The target is a DUF3703 domain-containing protein from Actinomycetes, possibly a single domain of it, and the binder is an antibody Fv.

Target sequence: MTRMPERIRAAYNAEMYDVGTTSEDAQKWIHLEQAHILAQPYPWPHTRNHVAMLTLALRQRDWREARGQLVRIVVAAPGSVLGRYPSGNTGRTAAGLTTPMPIPDQLANLLTNSA

Starting antibody: VH: QVQLQQPGAELVMPGASVKLSCKASGYTFTYYTMHWVKQRPGEGLEWIGEIDAETGTTNDNQKFKGKATLTVDKSSSTAYMQLSSLTSEDSAVYYCARSYGFYRHLSAMQYWGQGTSVTVSS VL: DIQMTQSPSSLSASLGGKVTITCKASQDVEVFLAWYQHKPGKGPRLLIHYTEVPMPGIPSRFSGSGSGRDYSFSISNLEPVDIATYYCLQTIGTATFGAGTKLELK

Structure prediction before any mutation:
Amino acid sequence: MTRMPERIRAAYNAEMYDVGTTSEDAQKWIHLEQAHILAQPYPWPHTRNHVAMLTLALRQRDWREARGQLVRIVVAAPGSVLGRYPSGNTGRTAAGLTTPMPIPDQLANLLTNSA
Amino acid sequence: QVQLQQPGAELVMPGASVKLSCKASGYTFTYYTMHWVKQRPGEGLEWIGEIDAETGTTNDNQKFKGKATLTVDKSSSTAYMQLSSLTSEDSAVYYCARSYGFYRHLSAMQYWGQGTSVTVSS
Amino acid sequence: DIQMTQSPSSLSASLGGKVTITCKASQDVEVFLAWYQHKPGKGPRLLIHYTEVPMPGIPSRFSGSGSGRDYSFSISNLEPVDIATYYCLQTIGTATFGAGTKLELK
Repeated sequence: MTRMPERIRAAYNAEMYDVGTTSEDAQKWIHLEQAHILAQPYPWPHTRNHVAMLTLALRQRDWREARGQLVRIVVAAPGSVLGRYPSGNTGRTAAGLTTPMPIPDQLANLLTNSA
Repeated sequence: QVQLQQPGAELVMPGASVKLSCKASGYTFTYYTMHWVKQRPGEGLEWIGEIDAETGTTNDNQKFKGKATLTVDKSSSTAYMQLSSLTSEDSAVYYCARSYGFYRHLSAMQYWGQGTSVTVSS
Repeated sequence: DIQMTQSPSSLSASLGGKVTITCKASQDVEVFLAWYQHKPGKGPRLLIHYTEVPMPGIPSRFSGSGSGRDYSFSISNLEPVDIATYYCLQTIGTATFGAGTKLELK
């Protein structure tokens, strides 16, 4: 299993923390999506991120998002271990489970230096 | 291209206030935080605070509480810092700087203005 | 509040040489540490963030390392354009610059 580099873990933890520091729901989802992009190679952080997405979806009564997050919780760790995750995927239900997406520039800078 | 425009100089009287501007262009203003940094002549850089351009929420260095007030005007993509009760200790160059991180507080400051030189004359 | 102790305050070095600058924080800053270059008459330039990650376009001769409270920044193969003052910046909770290191050529 690949260990999460300290810089990636710091960035991931900051994004997860910032979900609680904003009252803006759109910003909460952006922080969770950025954390997802960082965490996809790492089984536990990846799964923890989806649990947080489920929690937010339930608070918002977004049942479609919640159902999608339940599926993603089940497949997150196996996907990370096997290297089967789409680059840049936000982790949202609307994004699709296997859809590659553009990585935001600041995350790309951080991820390019993780190999 | 990202640009942060600041006036070159301000000459102000002791005890007065001044409002420094930082006009942003080349990016979506509300996506990033704006920082303010002070440098006195012959001295190092000193962080004053940051403001979330979407919400107006600030994170301020306690040293500058009551001295500096940060605001934004979203419609003009302009950040402001008001310095109050000016003394000779406030004579410095003041930079604005945009964060690197998207919606990230306290991310590193990637883009900087050229600075405004504030001189408090007696 | 977090104090940043940056050493040395000034350096002289030869072209093509290597220099190392250190910053020690009064408490753990969890790799939230950046390095800036500042030349007179210009705004500061961000070189490295997250302790070791270079910004796009920054030459590989600039490097950073560290963890916890202890951080280092190095410039190898020094060039005349590297003459500047260098600052560390911690960004956990609030932001604090180190006092700066002025680099001169011999």

The site is mostly helical, drawing on target residues between E6 and Q34 and between D105 and N113. Numbering runs sequentially along each chain shown. All structures, and all verdicts on whether binding rises, falls or holds, are computed rather than measured. Each step makes substitutions in the best design so far, called the template.

## Step 1: CDR-L1 and CDR-L2

What does light-chain V31L+P54L do?

Prediction: It ranks far lower and has no reliable pose. In the template, V31 rests against target E6, and the backbone of P54 hydrogen-bonds to target N109. Leucine adds bulk at both places, but either substitution could be responsible.

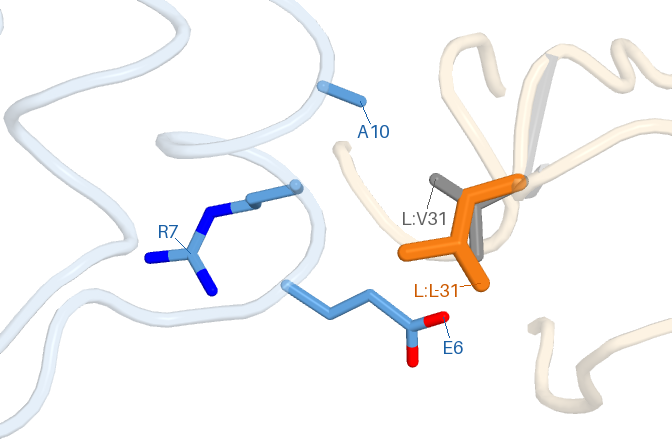
Light-chain V31L overlaid on the template pose near target E6, R7 and A10, with the old side chain gray, the new one orange and target residues blue. Dashes in these pictures mark polar contacts in a single prediction; some don't hold up in repeat predictions, and the text doesn't count them.

## Step 2: Threonine and glutamate

How does heavy-chain Y100T + light-chain V53E fare?

Prediction: The calculation strongly disfavors it and cannot place it confidently. Y100 in CDR-H3 lies against target Q106 and N109, while V53 in CDR-L2 nestles among target N109, L110 and N113. Threonine has less reach, and glutamate may bring an unpaired charge beside the leucine.

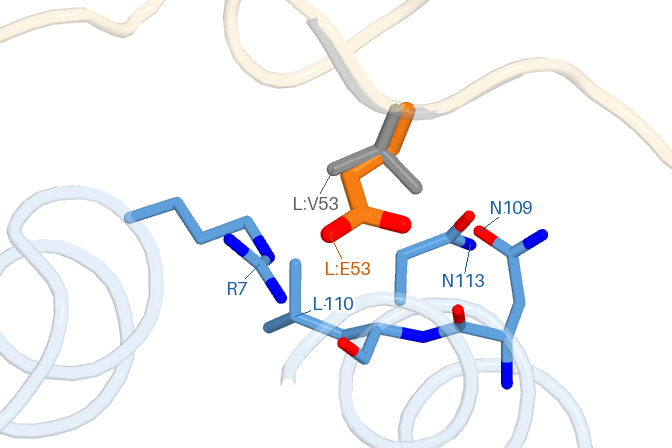
Light-chain V53E overlaid on the template pose near target N109, L110 and N113.

## Step 3: Within CDR-L2

What about light-chain V53E+M55Q?

Prediction: This is a much poorer predicted binder, with an uncertain pose. M55 only grazes target N109, so suspicion falls on replacing the well-packed, nonpolar V53 with a charge.

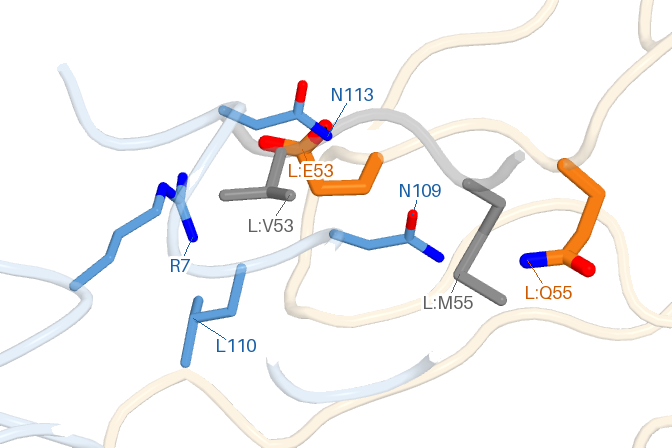
Light-chain V53E+M55Q with target R7, N109, L110 and N113.

## Step 4: Proline and isoleucine

What follows from light-chain F32P+P54I?

Prediction: The pair is expected to hurt greatly, and no dependable pose emerges. F32 covers target A10 and A14, and P54 bonds to target N109. Moving proline into one loop and out of another could reshape either backbone.

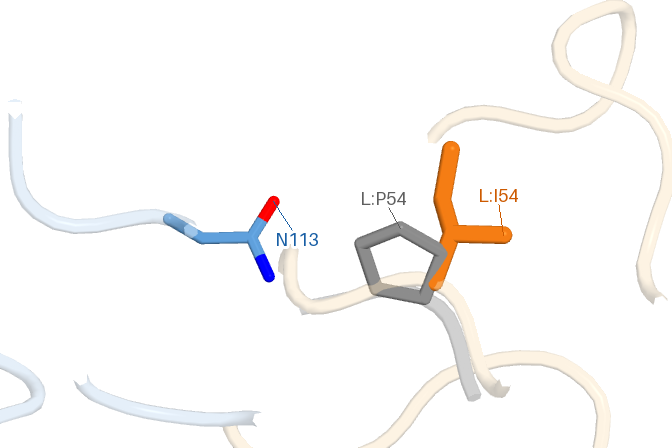
Light-chain P54I overlaid on the template pose near target N113.

## Step 5: Within CDR-H3

How does heavy-chain Y100R+R104Y compare?

Prediction: It ranks far below the template, without a settled pose. The swap removes the arginine that forms a salt bridge with target D18 and puts a charge where a ring meets target Q106 and N109.

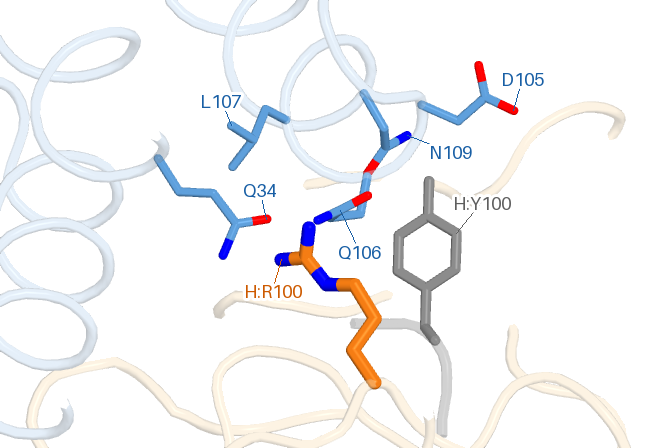
Heavy-chain Y100R overlaid on the template pose near target D105, Q106 and N109.

## Step 6: Alanine and phenylalanine

What is the effect of heavy-chain Y31A + light-chain V53F?

Prediction: Predicted binding is much poorer, and the pose is unresolved. Y31 in CDR-H1 has no consistent target contact, so a likelier cause is a ring too large for valine's place beside target L110.

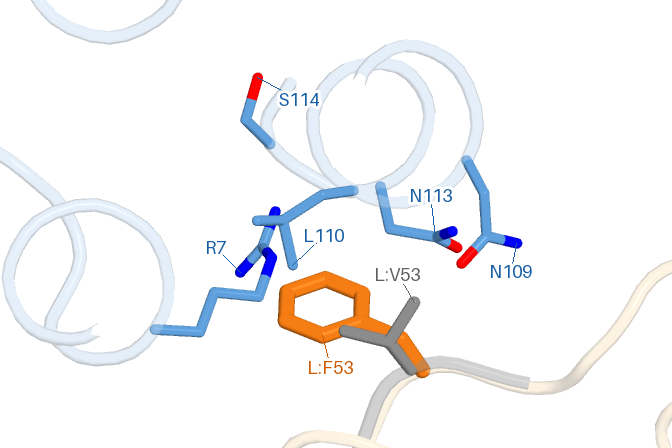
Light-chain V53F overlaid on the template pose near target N109, L110 and N113.

## Step 7: Two aromatic rings

Where does heavy-chain E54Y + light-chain V53W rank?

Prediction: Far lower, with no trustworthy pose. Tyrosine removes a like-charge pairing between E54 in CDR-H2 and target E24, but any benefit may be swamped by tryptophan crowding target N109, L110 and N113.

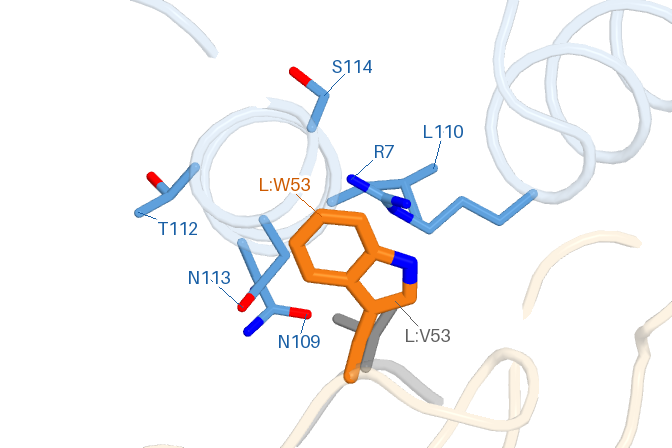
Light-chain V53W overlaid on the template pose near target N109, L110 and N113.

## Step 8: The CDR-H3 tyrosines

What does heavy-chain Y100F+Y103W bring?

Prediction: The calculation disfavors it. F100 keeps target Q106 but loses N109, perhaps for want of the hydroxyl. W103 retains the packing on target Q27 and I30 and adds a backbone hydrogen bond with target H31, so an extra contact does not guarantee a higher rank.

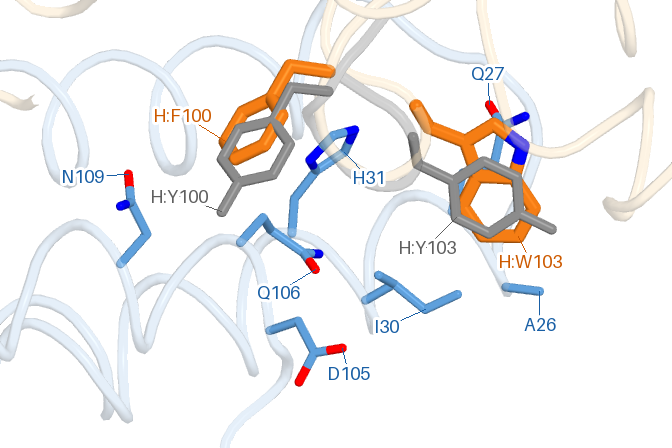
Heavy-chain Y100F+Y103W with target Q27, I30, H31, Q106 and N109.

## Step 9: CDR-L2 and CDR-L3

How does light-chain E52A+A95S fare?

Prediction: It is expected to hurt badly, leaving the pose in doubt. Alanine cannot reproduce the salt bridge from E52 to target R7. That is the likelier cause, since A95 makes no lasting target contact.

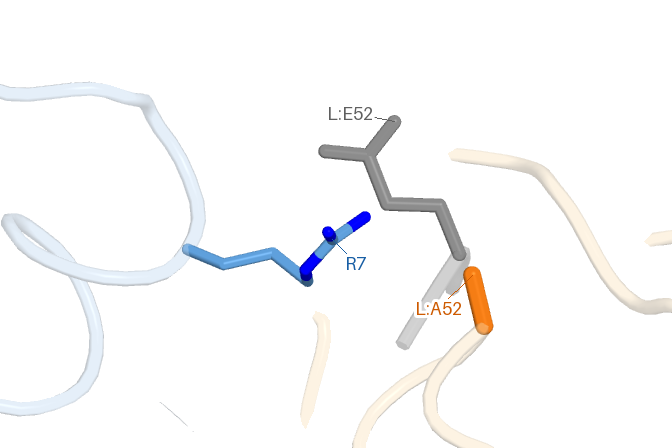
Light-chain E52A with target R7.

## Step 10: Asparagine and serine

What happens with heavy-chain Y100N+R104S?

Prediction: The design ranks much lower and cannot be positioned reliably. These short polar residues give up both the ring against target Q106 and N109 and the charge paired with target D18.

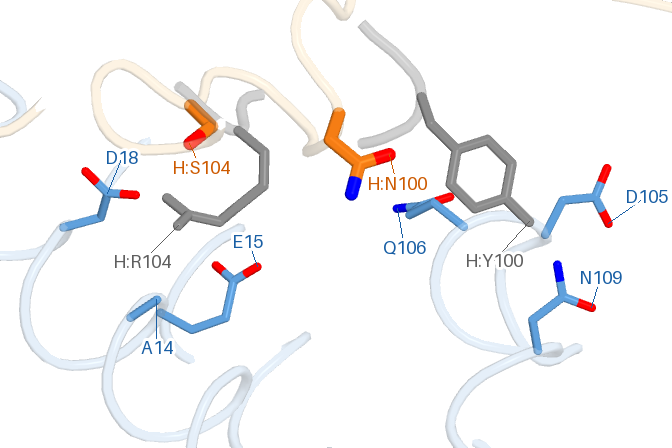
Heavy-chain Y100N+R104S with target D18, Q106 and N109.

## Step 11: Arginine and phenylalanine

And heavy-chain Y103R + light-chain V53F?

Prediction: The calculation strongly disfavors the pair and finds no convincing pose. Arginine may be a poor replacement for the ring on target Q27 and I30, and phenylalanine may again crowd target L110.

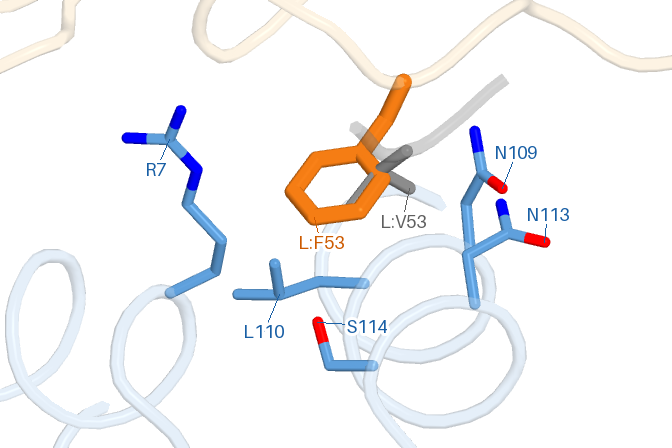
Light-chain V53F with target N109, L110 and N113.

## Step 12: Position 54 in each chain

What does heavy-chain E54L + light-chain P54A do?

Prediction: It is a better predicted binder and becomes the template. Leucine removes the negative charge near target E24 and packs against target Q27. Alanine preserves the backbone hydrogen bond to target N109, and heavy-chain R104 gains contact with target A14. Relief of repulsion is a plausible reason, though neither substitution is tested alone.

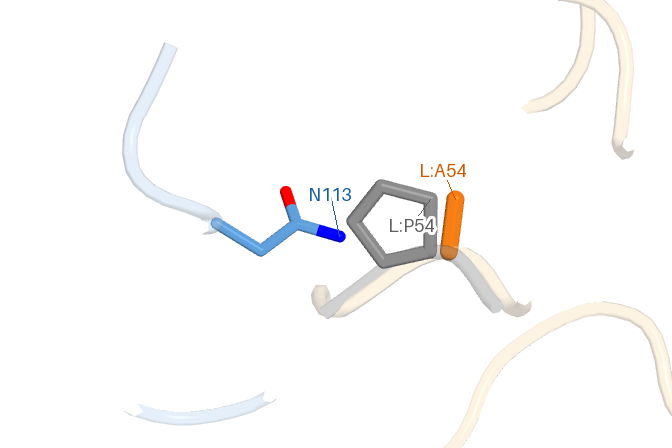
Light-chain P54A with target N113.

## Step 13: Two glutamines

How does heavy-chain R104Q + light-chain V53Q compare?

Prediction: It ranks far below the new template, with no reliable pose. R104 now touches target A14 and forms salt bridges with target E15 and D18, which neutral glutamine cannot do. The other glutamine puts a polar group beside target L110.

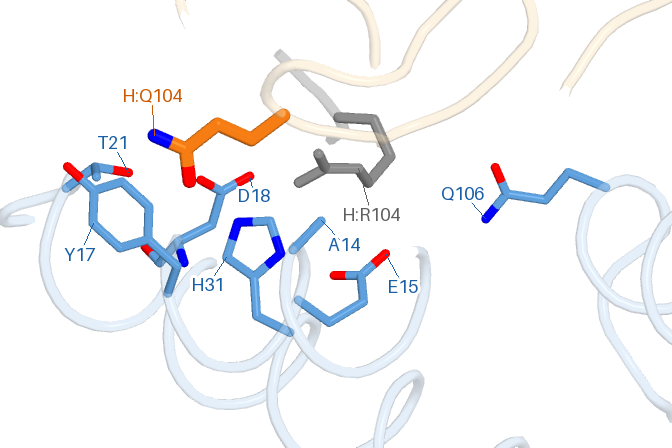
Heavy-chain R104Q overlaid on the template pose near target A14, E15 and D18.

## Step 14: Two asparagines

What comes of light-chain F32N+A54N?

Prediction: The calculation favors it, and both substitutions join the template. N32 only brushes target A10, where phenylalanine covered A10 and A14, while N54 keeps the backbone bond to target N109. Heavy-chain R104 shifts its packing from target A14 to E15, and heavy-chain Y100 loses target N109. These contacts do not explain the gain.

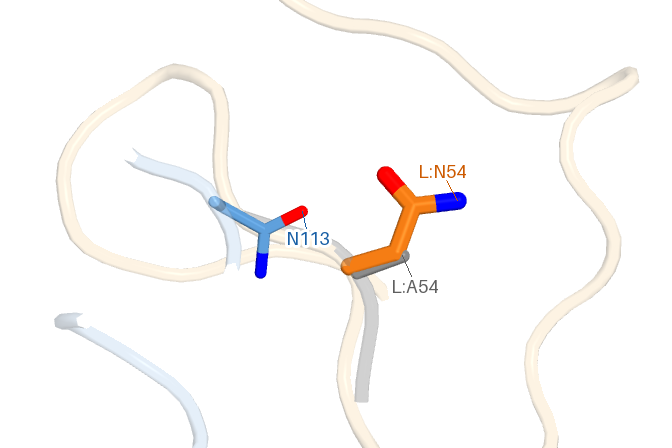
Light-chain A54N with target N113.

## Step 15: Glycine and isoleucine

What is the effect of heavy-chain L54G + light-chain E30I?

Prediction: The result is a much poorer predicted binder. Glycine gives up the packing on target Q27 and only skims target E24. Hydrogen bonds from heavy-chain D52 to target Q27 and from heavy-chain F102 to target Q34 also disappear. I30, like the glutamate before it, remains peripheral, and new packing by light-chain V31 and Y50 on target R7 does not appear to compensate.

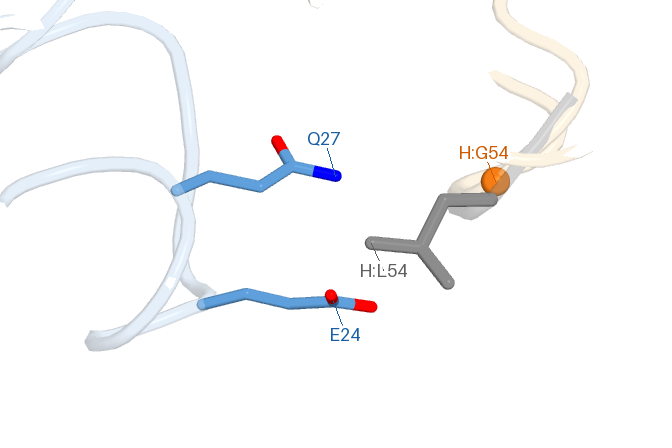
Heavy-chain L54G with target E24 and Q27.

## Step 16: Lysine and glycine

Where does heavy-chain R104K + light-chain V53G rank?

Prediction: Much lower, and its pose is uncertain. Lysine keeps the charge but lacks the broad, flat tip of the arginine that lies against target E15. Glycine removes the side chain among target N109, L110 and N113. Either could matter.

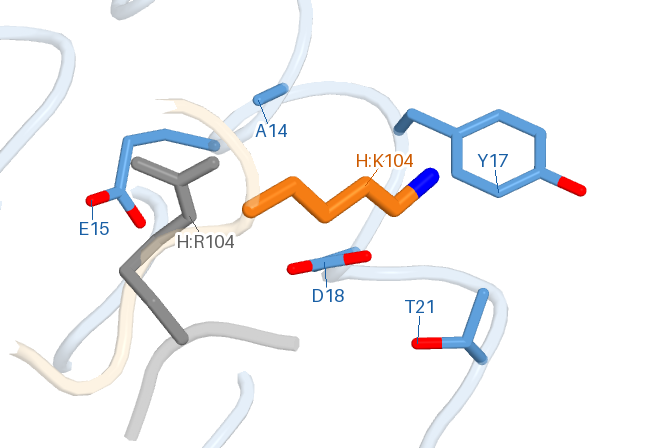
Heavy-chain R104K overlaid on the template pose near target A14, E15 and D18.

## Step 17: Leucine and methionine

How does heavy-chain Y100L+R104M fare?

Prediction: It is expected to hurt greatly. L100 hardly reaches target Q106, and M104 packs on target A14 and E15 but offers this acidic patch no charge. Heavy-chain F102 gains packing on target Q106 yet loses its backbone bond to target Q34. A new backbone bond between heavy-chain H105 and target D18 does not rescue the design.

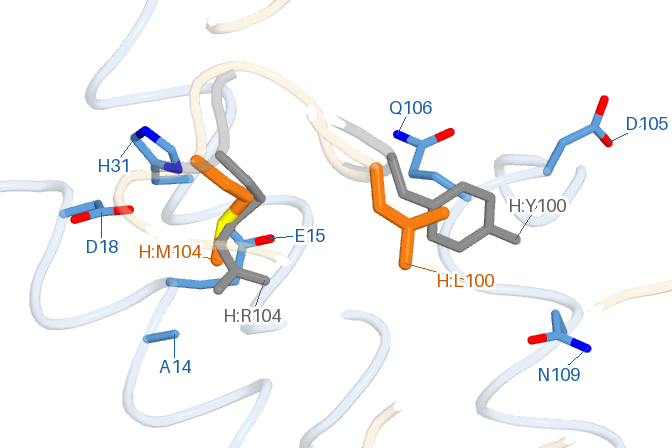
Heavy-chain Y100L+R104M with target A14, E15, D18 and Q106.

## What the target wants

The best design comes from step 14 and carries heavy-chain E54L and light-chain F32N+P54N. It ranks far higher than the start and has a confidently modelled interface.

Final antibody: VH: QVQLQQPGAELVMPGASVKLSCKASGYTFTYYTMHWVKQRPGEGLEWIGEIDALTGTTNDNQKFKGKATLTVDKSSSTAYMQLSSLTSEDSAVYYCARSYGFYRHLSAMQYWGQGTSVTVSS VL: DIQMTQSPSSLSASLGGKVTITCKASQDVEVNLAWYQHKPGKGPRLLIHYTEVNMPGIPSRFSGSGSGRDYSFSISNLEPVDIATYYCLQTIGTATFGAGTKLELK

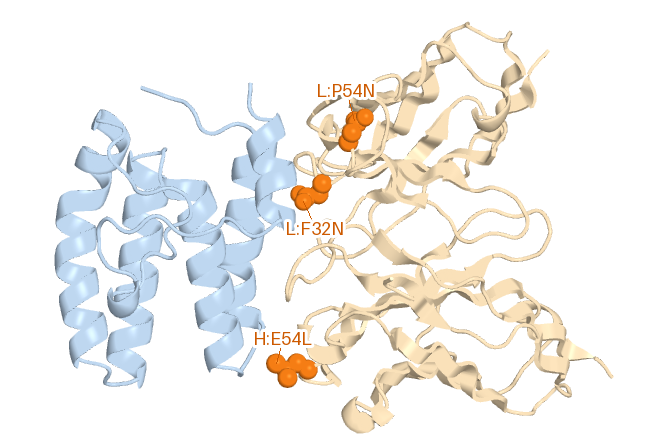
The final complex, with the target pale blue, the antibody pale orange and side chains that differ from the start as orange spheres.

Because substitutions come in pairs, lessons about single positions are inferences. In the light chain, the predictions favor a compact nonpolar V53 against target L110 and an acidic E52 opposite target R7. Around them, Y50 covers target A10, A11 and L110, V31 meets target E6, and H49 and the backbone of N54 hydrogen-bond to target N109. Position 32 does not need a ring.

In the heavy chain, they favor aromatic Y100 on target Q106, F102 and Y103 around target I30, and R104 by the acidic target E15. Target Q27 is best served by nonpolar L54 alongside a hydrogen bond from D52.

The calculations argue against enlarging, removing or adding polarity to the light-chain V53 side chain, and against neutralizing light-chain E52. Every design replacing heavy-chain Y100 or R104 also ranks lower, and a negative charge facing target E24 seems best avoided.